Biochemist: Which surface of the target does this nanobody cover? The target is a zinc uptake regulator from an unclassified Candidatus Tokpelaia, possibly just one domain of it.

The target sequence is MKLTSKQDSVLSLLLQEKKTLSAYTILERLRHQGFRAPLQVYRVLDKLIELGLVHRLESMNSFIACSYPQFENHTLIAFTICKHCENITEFHNKILNEELNKYMQTIHFQEEGTKLEIRGTCALCQKRQVIS

The starting nanobody is EVQLVESGGGLVQAGGSLRLFCAASGFTLSKPRMAWLRQAPGKRREWVALIQPNGKAVYADSVKDRFTISRDNAKNTVSLQMNSLKPEDTAIYFCARLGGGGIDLWGQGTQVTVSS

Predicted starting complex, target first:
């Protein structure tokens, strides 16, 4: 699979960032590479999400490069988000995914995808709060 | 100790080929996405190729049809076959592991120099 030059630029940026980026931050950083309006960035991001290379974090309205591709249809995409340091961890839990699928079947809902975003305090930030 | 070590770089004539290797230690390559990136003199580091756990590969436009990324889970390595090399391919090449928010582990890099 091959990407366009603009898709390359956005993916290269997100791969090298340790945190999520908003579309406006992406535009600011890539302005000199032919991006002039937010719509151009959103079109690139939409394609990268379709290809499974990028996730959108709904609670933060921002984007992150994926570590793990979806292995099955209706796969749970799950993240923890530390509200203090903004550290984000992608995780998979087979049992949680299976229980969600079972419940969707009992209510006859044809699910097309699930995103789970859990906000809280990571272990490091919890240790800092004990001191203060 | 968790690390990535690249090898196989060197000097090559334009039109030639090189194969880079990346050996992982302290972890198993079977689940994360792995990538090659490069940094040319005076340029920002850019991605080159990415391989998924299922073996599907994605390539930057600049290397399309010339480079091939592959994974050997038994040897715990990722490799980059580079064909039809151009002077513009001269760079330090880095192996990288994707974590929970982009790249979380970098190799030291290996120099590739393409002369005309």
């Amino acid at each position: 699979m091959k990407l366009t030059s603009k898709q390359d630029s956005v993916l290269s940026l997100l791969l090298q960032e340790k945190k999520t980026l908003s579309a406006y931050t992406i535009l600011e950083r890539l302005r000199h590479q032919g991006f002039r309006a937010p719509l151009q960035v959103y079109r690139v991001l939409d394609k990268l999400i379709e290809l499974g290379l990028v996730h959108r974090l709904e609670s933060m309205n921002s984007f992150i490069a994926c570590s793990y591709p979806q292995f099955e249809n209706h796969t749970l995409i799950a993240f923890t988000i530390c509200k203090h340091c903004e550290n984000i961890t992608e995780f998979h839990n087979k049992i949680l995914n299976e229980e969600l699928n079972k419940y969707m079947q009992t209510i006859h809902f044809q699910e097309e995808g699930t995103k789970l975003e859990i906000r809280g305090t990571c272990a490091l930030c919890q240790k800092r709060q004990v001191i203060s | 100790e968790v690390q990535l070590v690249e090898s196989g770089g060197g000097l090559v004539q334009a039109g030639g080929s090189l194969r880079l290797f990346c050996a992982a230690s302290g972890f198993t390559l079977s689940k994360p996405r792995m990538a090659w990136l490069r940094q040319a003199p005076g340029k920002r580091r850019e991605w080159v190729a990415l391989i998924q756990p299922n073996g599907k590969a994605v390539y930057a436009d600049s290397v399309k049809d010339r480079f091939t990324i592959s994974r050997d889970n038994a040897k715990n390595t990722v490799s980059l076959q580079m064909n039809s090399l151009k002077p513009e391919d001269t760079a330090i090449y880095f192996c990288a592991r994707l974590g929970g928010g982009g790249i979380d582990l970098w190799g030291q890099g290996t120099q590739v120099t393409v002369s005309s």

Structural biologist: It covers the target's N-terminus from M1 to L3, a helix face running from D8 to Q16, and the neighbouring segments G52 to L53 and C66 to P69. The binder's framework meets the helix, with W47 against L11 and L15, while CDR2 pairs with the N-terminal backbone and CDR3 reaches L15 and S67. Numbering is sequential along each chain and follows no antibody scheme. Every structure and every verdict on binding here is computed, not measured.

Biochemist: What does G102->P do in the binder's CDR3?

Structural biologist: The variant ranks better and becomes the working design. Glycine only grazes the target's L14, L15, E17 and A65, whereas the proline ring rests against E17 and I64. Proline probably fills some space and stiffens a glycine-rich loop. Elsewhere, the binder's D61 takes over from D65 in a salt bridge to the target's K2, its R44 gains a hydrogen bond to the target's H32, and its G99 loses one to S67, so the gain may not be entirely local.

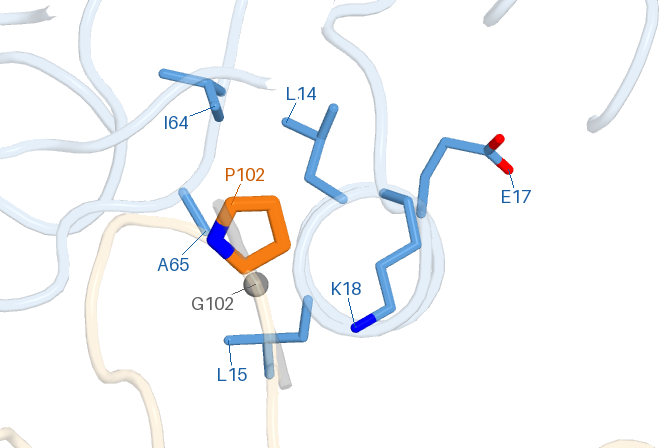
G102->P, with the old side chain in gray, the new one in orange, and target residues including E17 and I64 in blue. In every panel, a dashed line is a polar contact in that particular model; the text counts only contacts that most of the models share.

Biochemist: And L50->T, in CDR2?

Structural biologist: It ranks far worse, and no reliable complex is predicted, so L50 stays. The leucine makes only slight contact with the target's L15, which hardly explains so large a drop. It may support the binder's own hydrophobic face in a way that a shorter, more polar threonine cannot.

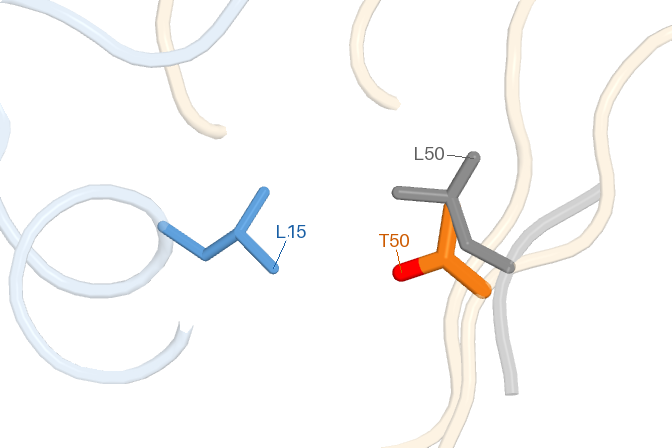
L50->T in the binder, near the target's L15.

Biochemist: How does I103->M fare in CDR3?

Structural biologist: Far worse than the working design, again without a trustworthy pose. Isoleucine lies against the target's L15, and their backbones share a hydrogen bond. Methionine is also hydrophobic, but it is longer, unbranched and more flexible. I infer that shape matters here as well as hydrophobicity, though there are no new contacts to check that against. I103 is kept.

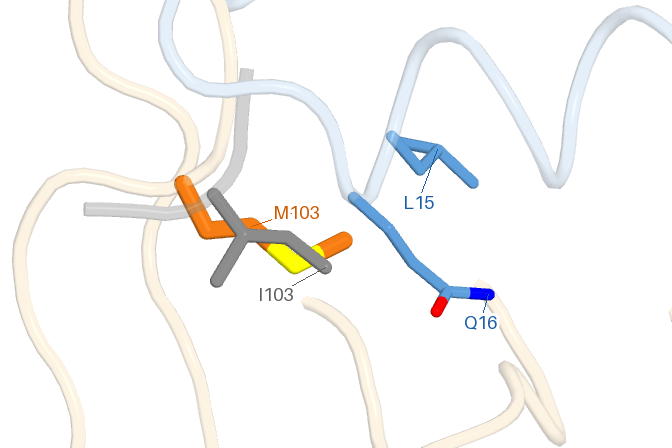
I103->M beside the target's L15 and Q16.

Biochemist: What about V58->F in CDR2?

Structural biologist: This one ranks better and is carried forward. Valine touches the target's M1, L3 and L53, and phenylalanine keeps M1 and L53 while giving up L3. The binder also loses hydrogen bonds from R33 to the target's S67 and from R44 to H32. The contacts alone do not account for the improvement, but a broad aromatic ring may cover this hydrophobic patch more fully.

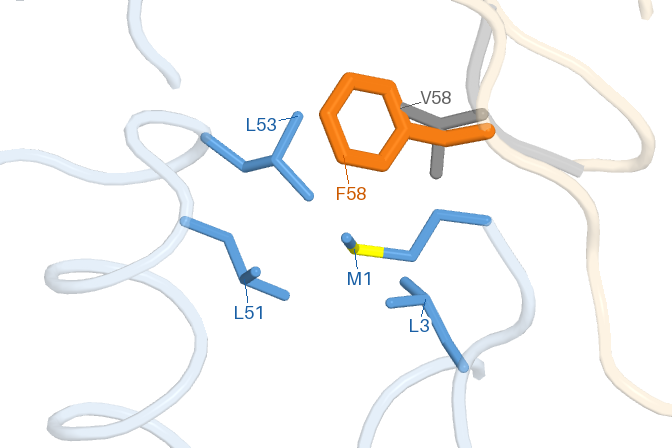
V58->F among the target's M1, L3, L51 and L53.

Biochemist: What happens with Q52->I in the same loop?

Structural biologist: The variant ranks worse, so glutamine remains. Both side chains meet the target's P69, and isoleucine adds F71, while the binder's R33 picks up C66. However, the binder's P53 comes away from P69, D61 loses its salt bridge to K2, and G100 loses its backbone hydrogen bond to S67. The branched side chain seems to buy a local contact at the cost of how the rest sits.

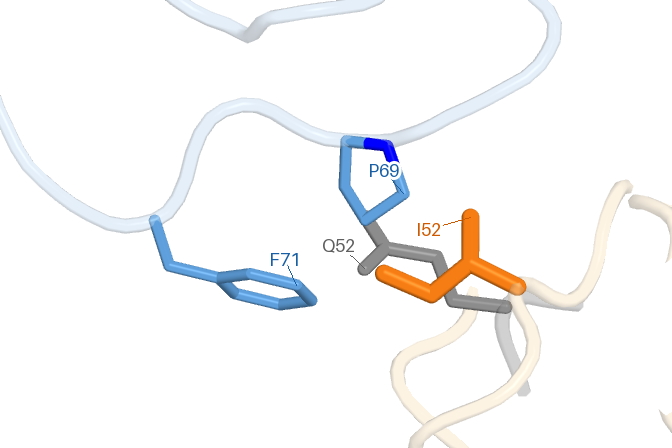
Q52->I next to the target's P69 and F71.

Biochemist: How does R33->S in CDR1 compare?

Structural biologist: It ranks better, and the working design now includes it. Arginine lies along the target's S67 and P69 and hydrogen-bonds to the backbone of G52 and C66. Serine gives that up and bonds to the S67 backbone through both its hydroxyl and its own backbone. Meanwhile, the binder's Q52 gains a hydrogen bond to the target's G52, W47 gains one to D8, and F58 reaches L51. Removing the long, charged side chain plausibly lets its neighbours settle in.

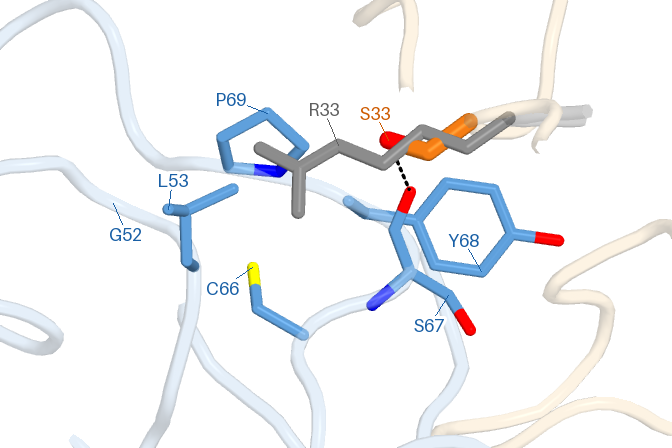
R33->S facing the target's G52, C66, S67 and P69.

Biochemist: What comes of P53->V in CDR2?

Structural biologist: The ranking is about the same, and proline stays. Proline sits against the target's P69, and valine touches F71 as well. Either small nonpolar side chain appears adequate, and reaching F71 brings no evident benefit.

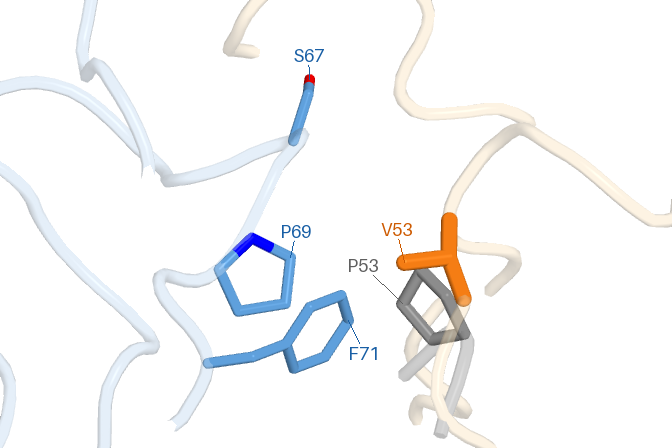
P53->V near the target's S67, P69 and F71.

Biochemist: And G99->M in CDR3?

Structural biologist: That ranks level with the working design, which keeps glycine. The binder's backbone hydrogen bond at this position moves from the target's Y68 to S67. The methionine side chain finds no notable contact, so its added bulk seems to go unused.

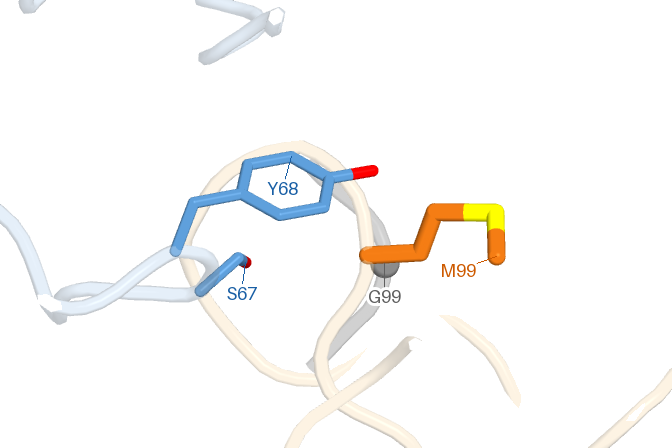
G99->M alongside the target's S67 and Y68.

Biochemist: What does Y59->H do in CDR2?

Structural biologist: It leaves the ranking essentially unchanged and is not adopted. Tyrosine and histidine make the same backbone-to-backbone hydrogen bonds with the target's M1 and L3. Since the main chain makes the contact, the choice of ring probably matters little.

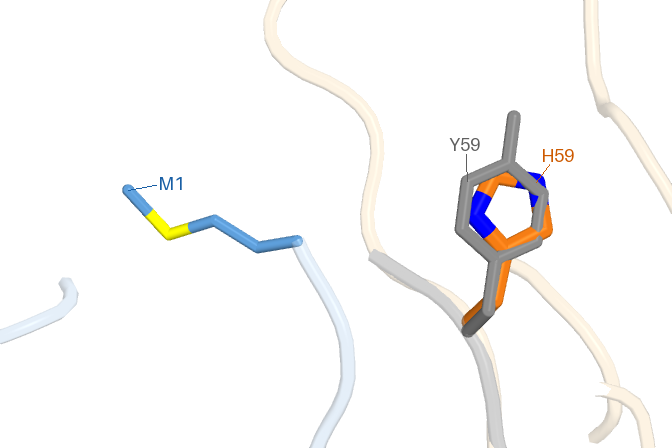
Y59->H near the target's M1.

Biochemist: How about N54->Y, also in CDR2?

Structural biologist: There is no real difference in rank, so asparagine is retained. Both residues lean on the target's F71. Pairing aromatic rings can be favourable, but here tyrosine reaches no new partner and apparently adds little.

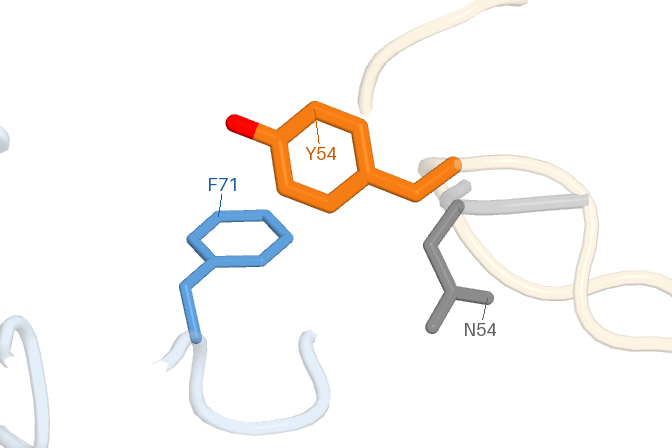
N54->Y beside the target's F71.

Biochemist: What is the result of A57->S in that loop?

Structural biologist: The variant ranks about the same, and alanine stays. Each residue hydrogen-bonds from its backbone to that of the target's M1. The added hydroxyl has no partner on the target, which fits the lack of effect.

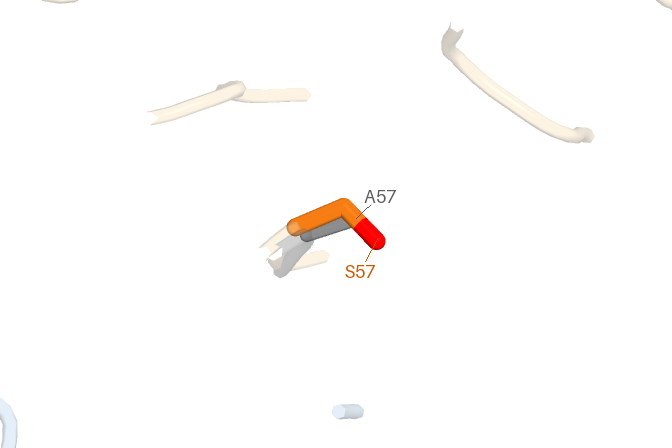
A57->S in the binder, with no target residue close enough to be drawn.

Biochemist: How does G100->R fare in CDR3?

Structural biologist: It ranks on a par with the working design and is not kept. Glycine's backbone bonds to the target's S67 and E90. Arginine preserves those bonds, adds a hydrogen bond to N87 and lies against T89, while the binder's P102 loses touch with the target's K18. That loss, or the cost of ordering a long side chain, may offset the additions.

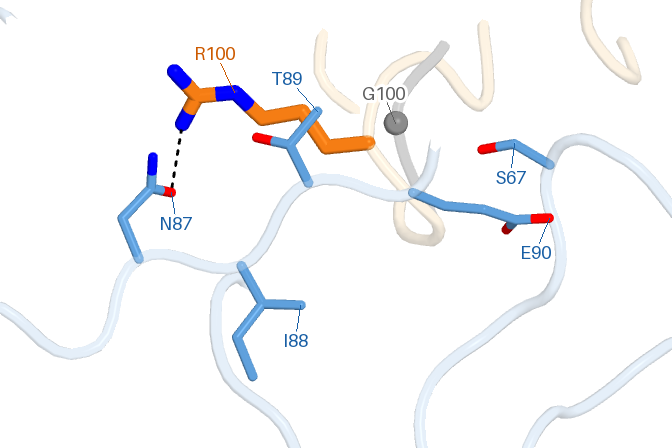
G100->R with the target's S67, N87, T89 and E90.

Biochemist: And G101->F, next door?

Structural biologist: That variant ranks worse, so the working design stands. Glycine's backbone hydrogen bond to the target's S67 disappears, and the ring lies against K18 and N87. The binder's P32, S33 and Q52 gain contacts with Y68, S67 and L51, respectively. But its framework loosens on the target's helix: L37 leaves Q16, and W47 loses hydrogen bonds to D8 and S12. The bulky ring may be accommodated only by shifting the whole binder.

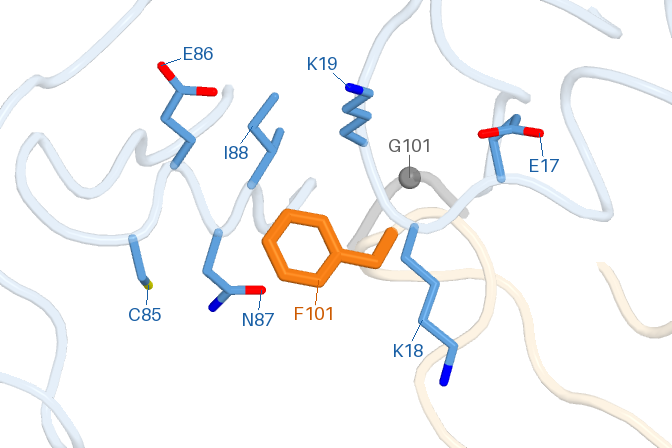
G101->F, with the old binder laid onto the new pose, near the target's E17, K18, N87 and I88.

Biochemist: What about G99->Q in CDR3?

Structural biologist: The rank hardly moves, and glycine remains. Glutamine only brushes the target's S67 and Y68. The backbone hydrogen bond from position 99 to Y68 is lost, as is the one from the binder's L98 to S67, which suggests that neither is essential.

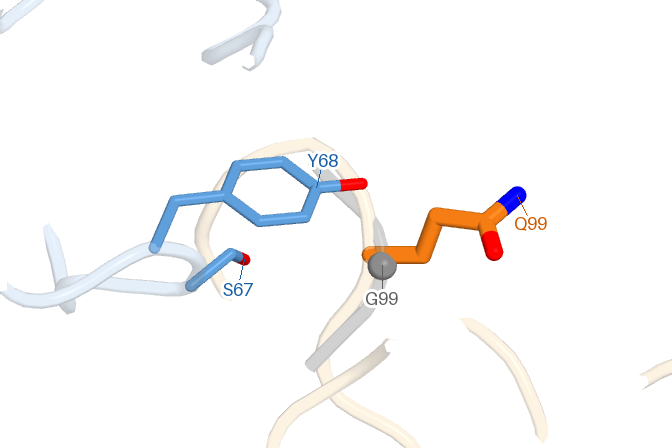
G99->Q close to the target's S67 and Y68.

Biochemist: What happens with A57->L + G101->S, in CDR2 and CDR3?

Structural biologist: The pair ranks better, and both replacements enter the working design. Leucine keeps alanine's backbone bond to the target's M1. Serine loses glycine's bond to S67 and lightly touches E17, K18, S67, I88 and T89. The binder's P102 gains contact with the target's A65, while its S33 and L98 lose hydrogen bonds to S67 and its F58 leaves L51. These contacts offer no clear explanation, and because neither replacement appears alone, neither can take the credit.

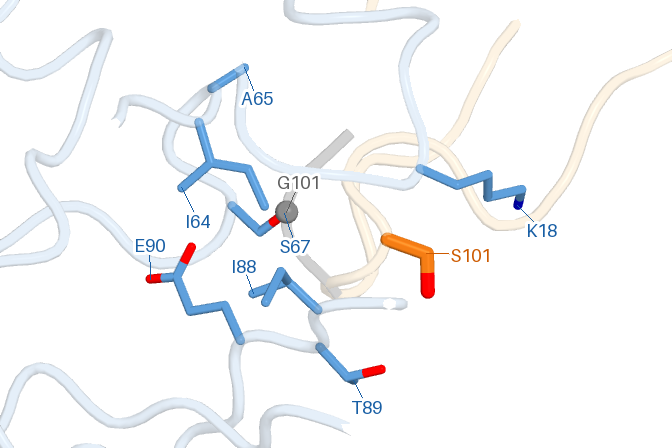
G101->S, from the paired variant, surrounded by target residues including K18, A65, S67, I88 and T89.

Biochemist: How does G99->Y compare in CDR3?

Structural biologist: It ranks much like the working design and is left out. Tyrosine trades glycine's backbone hydrogen bond to the target's Y68 for packing against that residue. The binder's S101 and I103 gain backbone bonds to S67 and L15, and P102 reaches E17, but L50 loses the target's L53. With methionine and glutamine also neutral, position 99 looks tolerant of varied side chains without rewarding them.

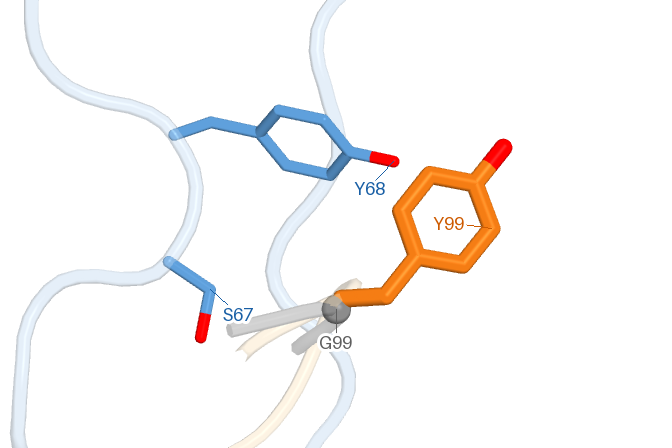
G99->Y by the target's S67 and Y68.

Biochemist: Which design is best overall?

Structural biologist: The one carrying R33->S + A57->L + V58->F + G101->S + G102->P. It ranks far better than the start, and its interface is predicted with confidence.

Its sequence is EVQLVESGGGLVQAGGSLRLFCAASGFTLSKPSMAWLRQAPGKRREWVALIQPNGKLFYADSVKDRFTISRDNAKNTVSLQMNSLKPEDTAIYFCARLGGSPIDLWGQGTQVTVSS

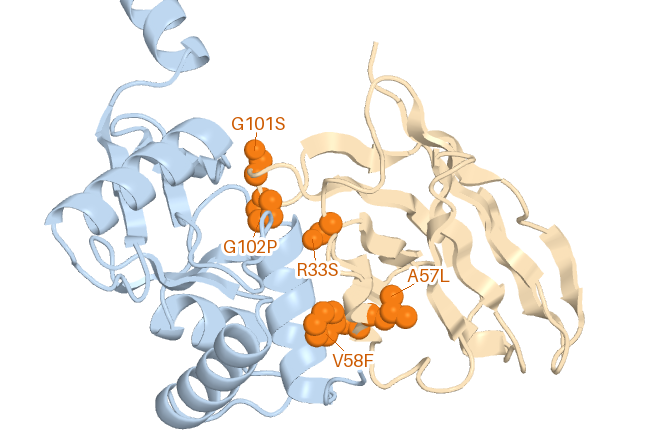
The final complex, with the target in pale blue, the binder in pale orange, and side chains that differ from the start as orange spheres.

Biochemist: So what does this target want from a binder?

Structural biologist: The predictions favor a hydrophobic face over its helix. The binder's W47 spans L3, D8, L11, S12 and L15, its L98 and I103 also cover L15, and its L37, R45 and W106 surround Q16. Of these, only I103 is varied, so the others' importance is inferred from contacts. In CDR2, the predictions favor leucine at 50 and phenylalanine at 58, both against the target's L53, and glutamine at 52, bonding to G52. Binder positions 57 and 59 hold the target's N-terminus through their backbones.

Around the target's I64 to S67, compact residues are favored: serine at binder position 33 and proline at 102. Serine at 101 and leucine at 57 are supported only as a pair. The replacements tried at 53, 54, 59, 99 and 100 bring no predicted gain, even when they add contacts. The ones to avoid are isoleucine at 52, phenylalanine at 101 and, above all, threonine at 50 and methionine at 103.